Side chains at a nanobody interface with an azoreductase

The target is FMN-dependent NADH-azoreductase from Mycoplasmatota: MMKKILFLDGSLNSTDQSYSTTTMNYVCQLFDPKEFQVKRVNLNDSKFASNSLNSHTFSTFWKDVESDMWIDELKSTNLLVISLSMTNFGPTSVVKNFIDGIAVANKTFSYKYSNTQDAIGYLTNLNVLVIGSQGADFGKYSWGDHIKWLKETFRFLGAKLIESFDIYGTKVSEVSKMSPSEFVNSKKIEIDSLISKIKKDL

The starting binder is a nanobody (VHH): QVQLQESGGGLVQAGGSLRLSCAASGSISFILEEGWYRQAPGKEREFVAAIDRDGDTDYADSVKGRFTISRDNAKNTVYLQMNSLKPEDTAVYYCAVIMLFMGGPLYWGQGTQVTVSS

Modelled complex:
Amino acid sequence: MMKKILFLDGSLNSTDQSYSTTTMNYVCQLFDPKEFQVKRVNLNDSKFASNSLNSHTFSTFWKDVESDMWIDELKSTNLLVISLSMTNFGPTSVVKNFIDGIAVANKTFSYKYSNTQDAIGYLTNLNVLVIGSQGADFGKYSWGDHIKWLKETFRFLGAKLIESFDIYGTKVSEVSKMSPSEFVNSKKIEIDSLISKIKKDL
Amino acid sequence: QVQLQESGGGLVQAGGSLRLSCAASGSISFILEEGWYRQAPGKEREFVAAIDRDGDTDYADSVKGRFTISRDNAKNTVYLQMNSLKPEDTAVYYCAVIMLFMGGPLYWGQGTQVTVSS
Repeated sequence: MMKKILFLDGSLNSTDQSYSTTTMNYVCQLFDPKEFQVKRVNLNDSKFASNSLNSHTFSTFWKDVESDMWIDELKSTNLLVISLSMTNFGPTSVVKNFIDGIAVANKTFSYKYSNTQDAIGYLTNLNVLVIGSQGADFGKYSWGDHIKWLKETFRFLGAKLIESFDIYGTKVSEVSKMSPSEFVNSKKIEIDSLISKIKKDL
Repeated sequence: QVQLQESGGGLVQAGGSLRLSCAASGSISFILEEGWYRQAPGKEREFVAAIDRDGDTDYADSVKGRFTISRDNAKNTVYLQMNSLKPEDTAVYYCAVIMLFMGGPLYWGQGTQVTVSS
């Protein structure tokens, strides 16, 4: 049976000038459409770009973002590849909105049947690869770790394998001296190894 | 924060009935479900019944057909009608609310004792 791979672009910059987007492009090429069912959505072009959860939208948000459709999509997906850039020490708004849209009690997690304070996550067939970027070097801001936040969020939701490809220092290190294309080329061995590891566990 | 106030426990003979009440106040607009759990001595707390904000109900197999959960939205109060009580229903019954969001705690009441004598 053909494995289903979902790519979600969640970085602010969706152009070839983005390190995370260029990495997403390369990773997508590693999934042969004769072997994998591949779907790619830019969250910046989705309903998550124009709908956020707040006091005015609380009664309509999940319908407006088509939450049930996305939850069904995730439950039938074998690998989610999701990108984000650090934005004000946290995730991009479209990624946060996506999480708000699919983290639904009794559909993707539940406290109801637990005999503890711990939830049970329901996305138990989903594997996740986070492609995350930030301008500063790793650890510059101890309170800001958007990549960890997203990985731990999917762990809470029950994901099986959770990996990341972390792109630090895009504005302040030797990475900043490379175009995104040059950066990805310099990391091909690392990326290929990571994807081979992930494919083995699908 | 959600505050829960329980009432209605007590001692009853087997075959009898009790009605438990749980009034919720505070940040109640984010409650997904309200329900009842119970804990007998030496046992883990177990699910009894729940009602969601659409009015859909769920029951543990051990209480189906004997217990009925309902809600009065005007009073923000949930009721558990317990009929045909058995000695094995003896436990401390806890009202609980389940919040919509990840990382939100389950909010618990203080518990009310139900004792079913044979």

The site combines target helix residues, including Trp62, Phe156 and Leu157, with loops bearing Leu53, Phe58 and the stretch from Ala103 to Asn115. Numbering runs sequentially along each chain, without an antibody scheme. All structures and binding effects here are computed, not measured. Each design alters the parent sequence, the best so far, which stays the same unless a substitution is carried forward.

Suppose F101I were present in CDR3. Would the nanobody become a poorer binder?

Result: Yes, it is predicted to be poorer. Binder Phe101 rests against target Leu53 and Trp62, while Ile101 cannot be placed reliably. Isoleucine is also hydrophobic, so the ring's reach and flat face probably matter.

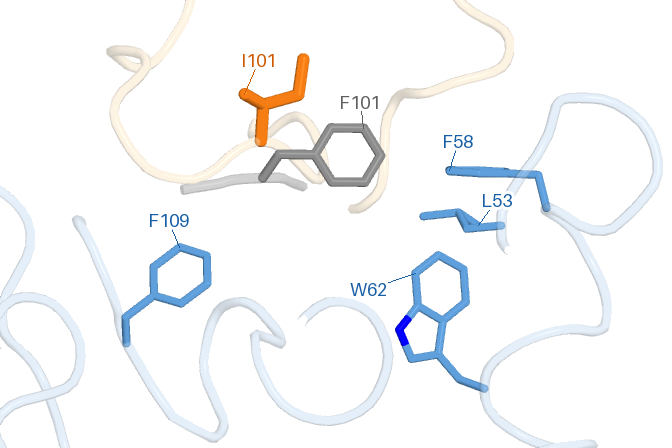
F101I near target Leu53 and Trp62, with the old side chain gray, the new one orange and target residues blue. In every panel, a dashed line is a polar contact in that particular model; the text counts only contacts that most of the models share.

If the binder carried F30S in CDR1 and G103L in CDR3, would binding get stronger?

Result: No, predicted binding weakens greatly. In the parent, Phe30 meets target Phe58, and the Gly103 backbone hydrogen-bonds to target Tyr111. Neither replacement has a dependable modelled position. Removing an aromatic contact and crowding a glycine site could both hurt.

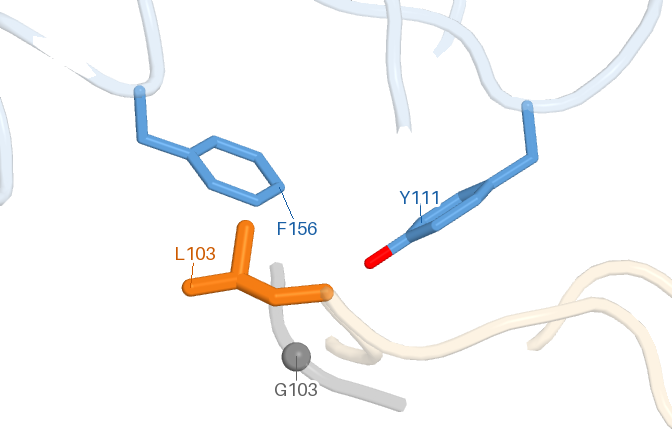
G103L laid onto the parent's pose, near target Tyr111 and Phe156.

How does L32E in CDR1 change affinity?

Result: Predicted affinity is about unchanged. Glutamate lies against target Ala105 as leucine does, perhaps because its methylene groups suffice for so small a partner.

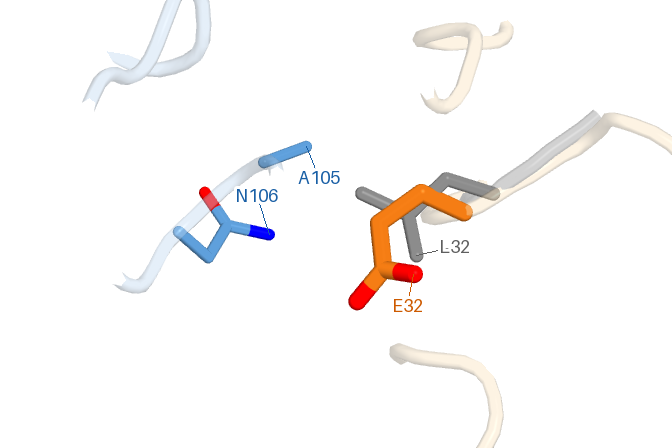
L32E beside target Ala105 and Asn106.

Do A50Q in CDR2 and F101Y leave binding better or worse than the parent's?

Result: Worse, by prediction. Binder Ala50 only grazes target Lys112, and Phe101 contacts target Leu53 and Trp62; the placement of both new residues is uncertain. Glutamine may crowd the lysine, or tyrosine's hydroxyl may suit the hydrophobic patch poorly.

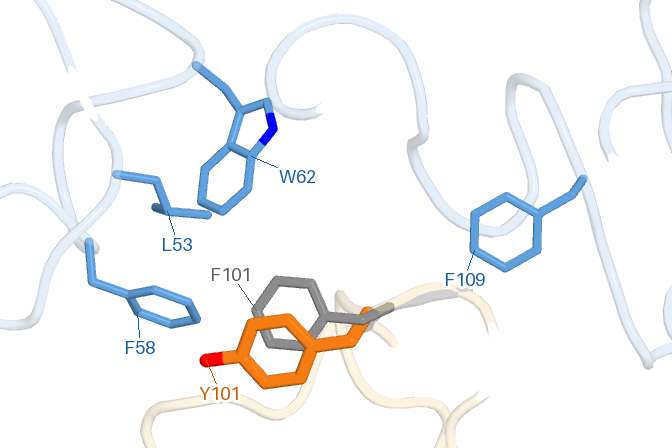
F101Y near target Leu53, Phe58 and Trp62.

Does L106I in CDR3 make the binder stickier?

Result: No, it is modelled as about equally sticky. Both isomers lean on target Tyr111, which seems indifferent to where the side chain branches.

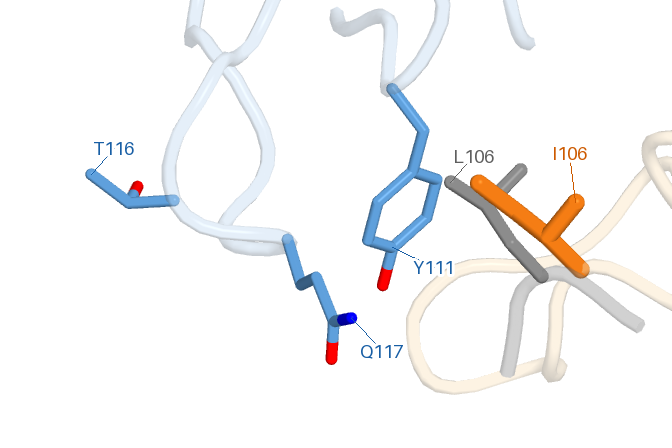
L106I beside target Tyr111.

What do D58G in CDR2 and F101L do to the interaction?

Result: They are predicted to loosen it. Binder Asp58 forms a salt bridge with target Lys112 and a hydrogen bond with target Tyr113. Glycine has no side chain for either, and leucine lacks the ring that meets target Trp62. Neither new residue is placed with confidence, and either could be responsible.

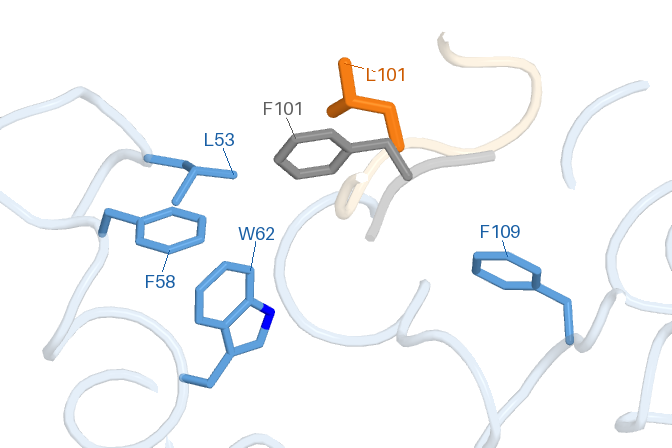
F101L near target Leu53 and Trp62.

Suppose L106P were present. Would the nanobody become a poorer binder?

Result: No, it is predicted to be a better one, and L106P is carried forward. Proline keeps leucine's contact with target Tyr111, although binder Ile98 loses touch with target Lys112. Proline stacks well against aromatic rings and restricts the backbone, so it may steady CDR3.

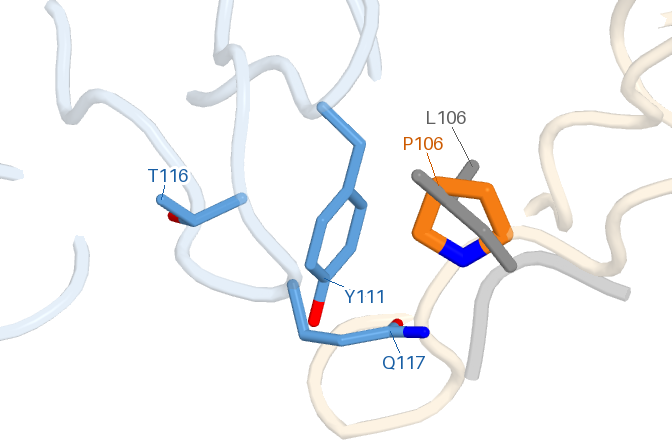
L106P beside target Tyr111.

If the binder carried S29P in CDR1, would binding get stronger?

Result: Yes, computed binding strengthens, and S29P joins the parent sequence. Neither residue touches the target consistently, so contacts do not explain the gain. Proline might stiffen the loop that presents binder Phe30.

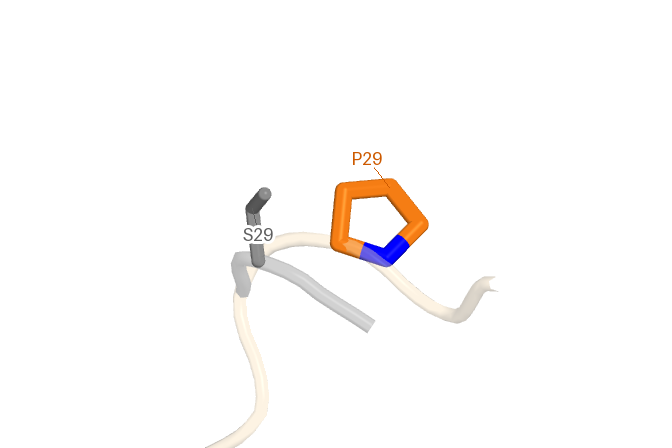
S29P, with no target residue close enough to be drawn.

How does L32E change affinity now that the parent has Pro29 and Pro106?

Result: Predicted affinity falls. Position 32 still touches target Ala105, and binder Arg53 gains contact with target Trp62. However, hydrogen bonds disappear from binder Tyr37, Glu44 and Asp58 to the target's Lys112 backbone, Asn115 and Tyr113, respectively. A previously neutral substitution seems to shift the fit in this background.

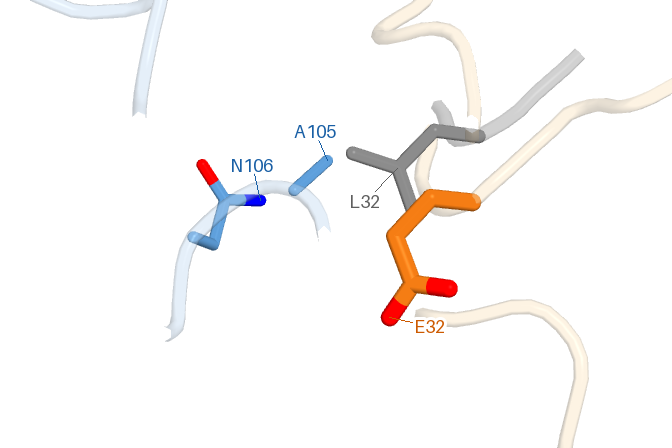
L32E near target Ala105 and Asn106.

Do D58L and the CDR3 substitution G104R leave binding better or worse?

Result: Predicted binding is worse. Leucine keeps none of the aspartate's contacts with target Lys112 and Tyr113, and framework Phe47 loses both residues too. Arg104, like glycine, only brushes target Tyr111. The missing carboxylate is a plausible cause, though neither substitution is tested alone.

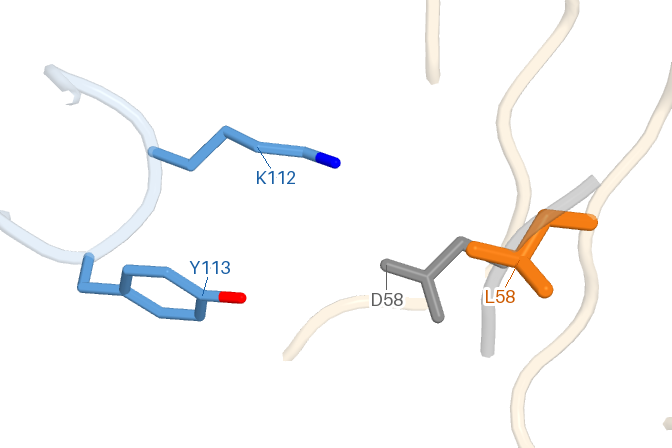
D58L near target Lys112 and Tyr113.

Does G103Y make the binder stickier?

Result: No, it is modelled as far less sticky. Tyr103 loses glycine's backbone hydrogen bond to target Tyr111 and finds no lasting contact. Binder Gly104 takes over that bond and Leu100 reaches target Trp62, but Glu33 and Tyr37 lose contacts with target Lys112, and Met102 leaves target Leu157. As with leucine here, a bulky side chain probably distorts the loop.

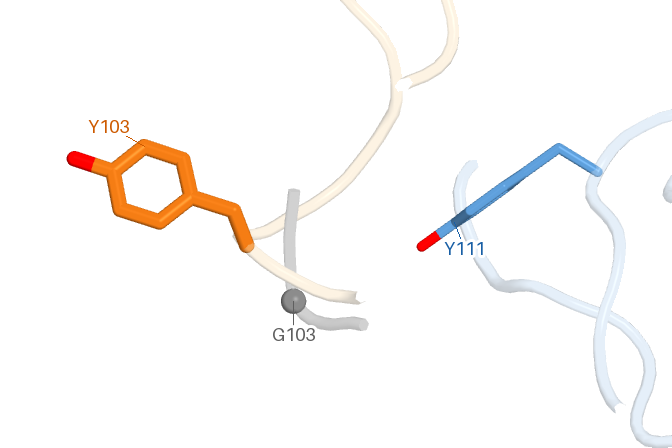
G103Y beside target Tyr111.

What does M102R in CDR3 do to the interaction?

Result: It is predicted to loosen it greatly. Methionine nestles among target Ala103, Phe109, Phe156 and Leu157, whereas arginine yields no reliable arrangement. Burying a charge in this hydrophobic pocket is probably costly.

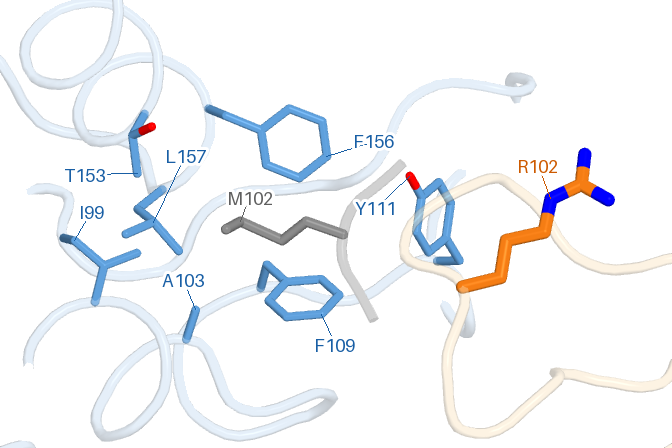
M102R laid onto the parent's pose, among target Ala103, Phe109, Phe156 and Leu157.

Suppose L32I and F101L were present. Would the nanobody become a poorer binder?

Result: Yes, the prediction is for poorer binding. Ile32 keeps the contact with target Ala105. Phe101 in this parent presses against target Leu53, Phe58 and Trp62, but Leu101 merely skims Trp62, Phe109 and Tyr111. New contacts from binder Leu100 and Pro105 apparently do not compensate. Loss of the ring is the likelier cause, given F101I.

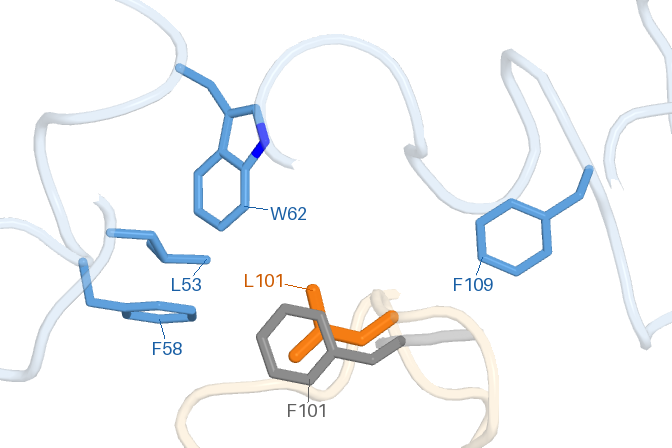
F101L near target Leu53, Phe58, Trp62 and Phe109.

If the binder carried L32E and E33D in CDR1, would binding get stronger?

Result: Yes, predicted binding is stronger, and both are carried forward. Glu32 stays against target Ala105, while Asp33 keeps glutamate's hydrogen bond to target Asn106 and salt bridge to target Lys112. Binder Ile98 regains Lys112, though Tyr37 stops packing against it and Phe101 leaves target Phe58. Since L32E alone sets this same parent back, E33D makes the difference alongside Glu32. The shorter acid may hold the same partners with less flexibility.

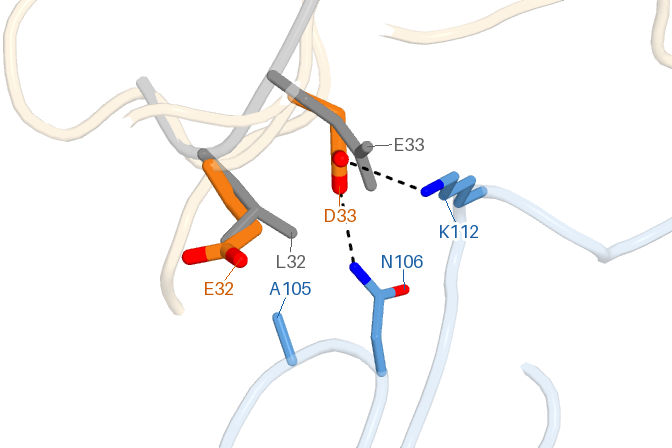
E33D and L32E beside target Ala105, Asn106 and Lys112.

How does I98W in CDR3 change affinity?

Result: It lowers predicted affinity. Tryptophan touches target Tyr111 and Lys112 as isoleucine does, but binder Asp58 loses its salt bridge to that lysine. The larger ring may crowd this part of the interface.

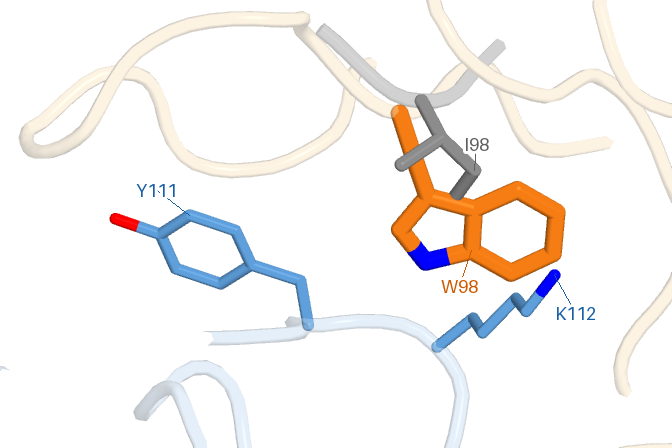
I98W beside target Tyr111 and Lys112.

Do P29S and the CDR3 substitution P105G leave binding better or worse?

Result: Worse, as modelled. Ser29 gains a faint contact with target Phe58, and Gly105 grazes target Tyr111 as proline does. Binder Leu100 and Met102 gain contacts, but Asp33 loses its packing against target Lys112 and Asp58 its salt bridge. Looser loops could explain this; the earlier benefit of S29P implicates its reversal, leaving the effect of P105G unknown.

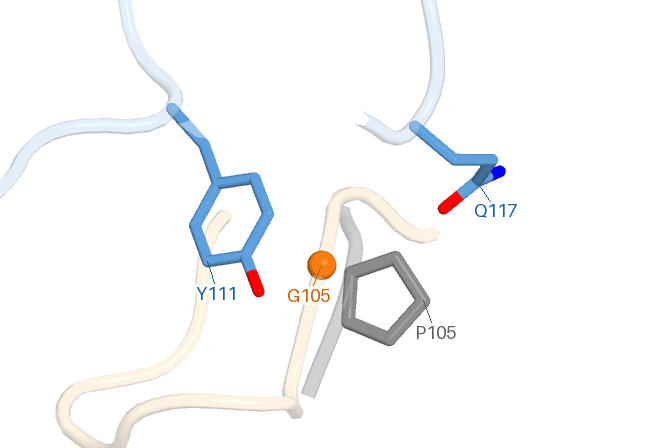
P105G near target Tyr111 and Gln117.

Does L100P in CDR3 make the binder stickier?

Result: No, it is predicted to be about equally sticky. Proline gives up leucine's contact with target Phe58 and only lightly meets target Ala105 and Phe109, but binder Phe101 picks up Phe58, perhaps compensating. Binder Asp58 again loses its salt bridge, so that loss alone need not weaken predicted binding.

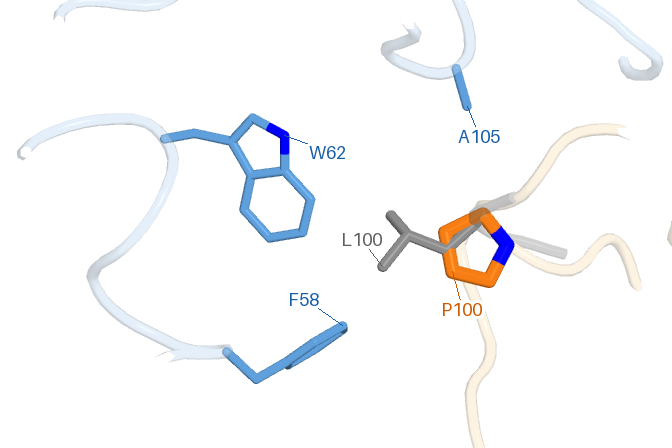
L100P near target Phe58, Trp62 and Ala105.

The best design carries S29P, L32E, E33D and L106P, has a confidently modelled interface, and is predicted to bind far better than the starting nanobody.

Its sequence is: QVQLQESGGGLVQAGGSLRLSCAASGSIPFIEDEGWYRQAPGKEREFVAAIDRDGDTDYADSVKGRFTISRDNAKNTVYLQMNSLKPEDTAVYYCAVIMLFMGGPPYWGQGTQVTVSS

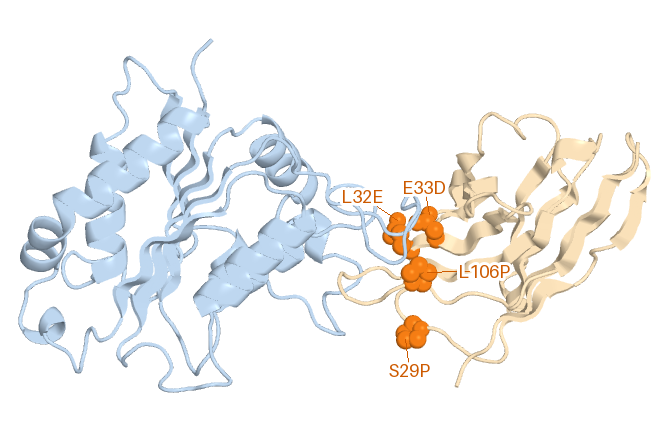
The final complex, with the target pale blue, the binder pale orange and side chains that differ from the start as orange spheres.

For this target, the predictions favor a hydrophobic CDR3 tip: Phe101 against target Leu53 and Trp62, and Met102 in the pocket lined by target Phe109, Phe156 and Leu157. They favor glycine at binder position 103, its backbone bonded to target Tyr111. Binder Phe30 and Leu100 cover target Phe58, though position 100 tolerates proline.

Around target Lys112, the predictions favor acidic side chains at binder positions 33 and 58, which also hydrogen-bond to target Asn106 and Tyr113, respectively, with support from Tyr37, Phe47 and a moderately sized Ile98. Prolines at binder positions 29 and 106 are favored, possibly for rigidity, while Glu32 features in an improvement only alongside Asp33. The changes to avoid are a positive charge at 102, bulk at 103 or 98, an aliphatic replacement for Phe101 and, less certainly, removal of the acid at 58.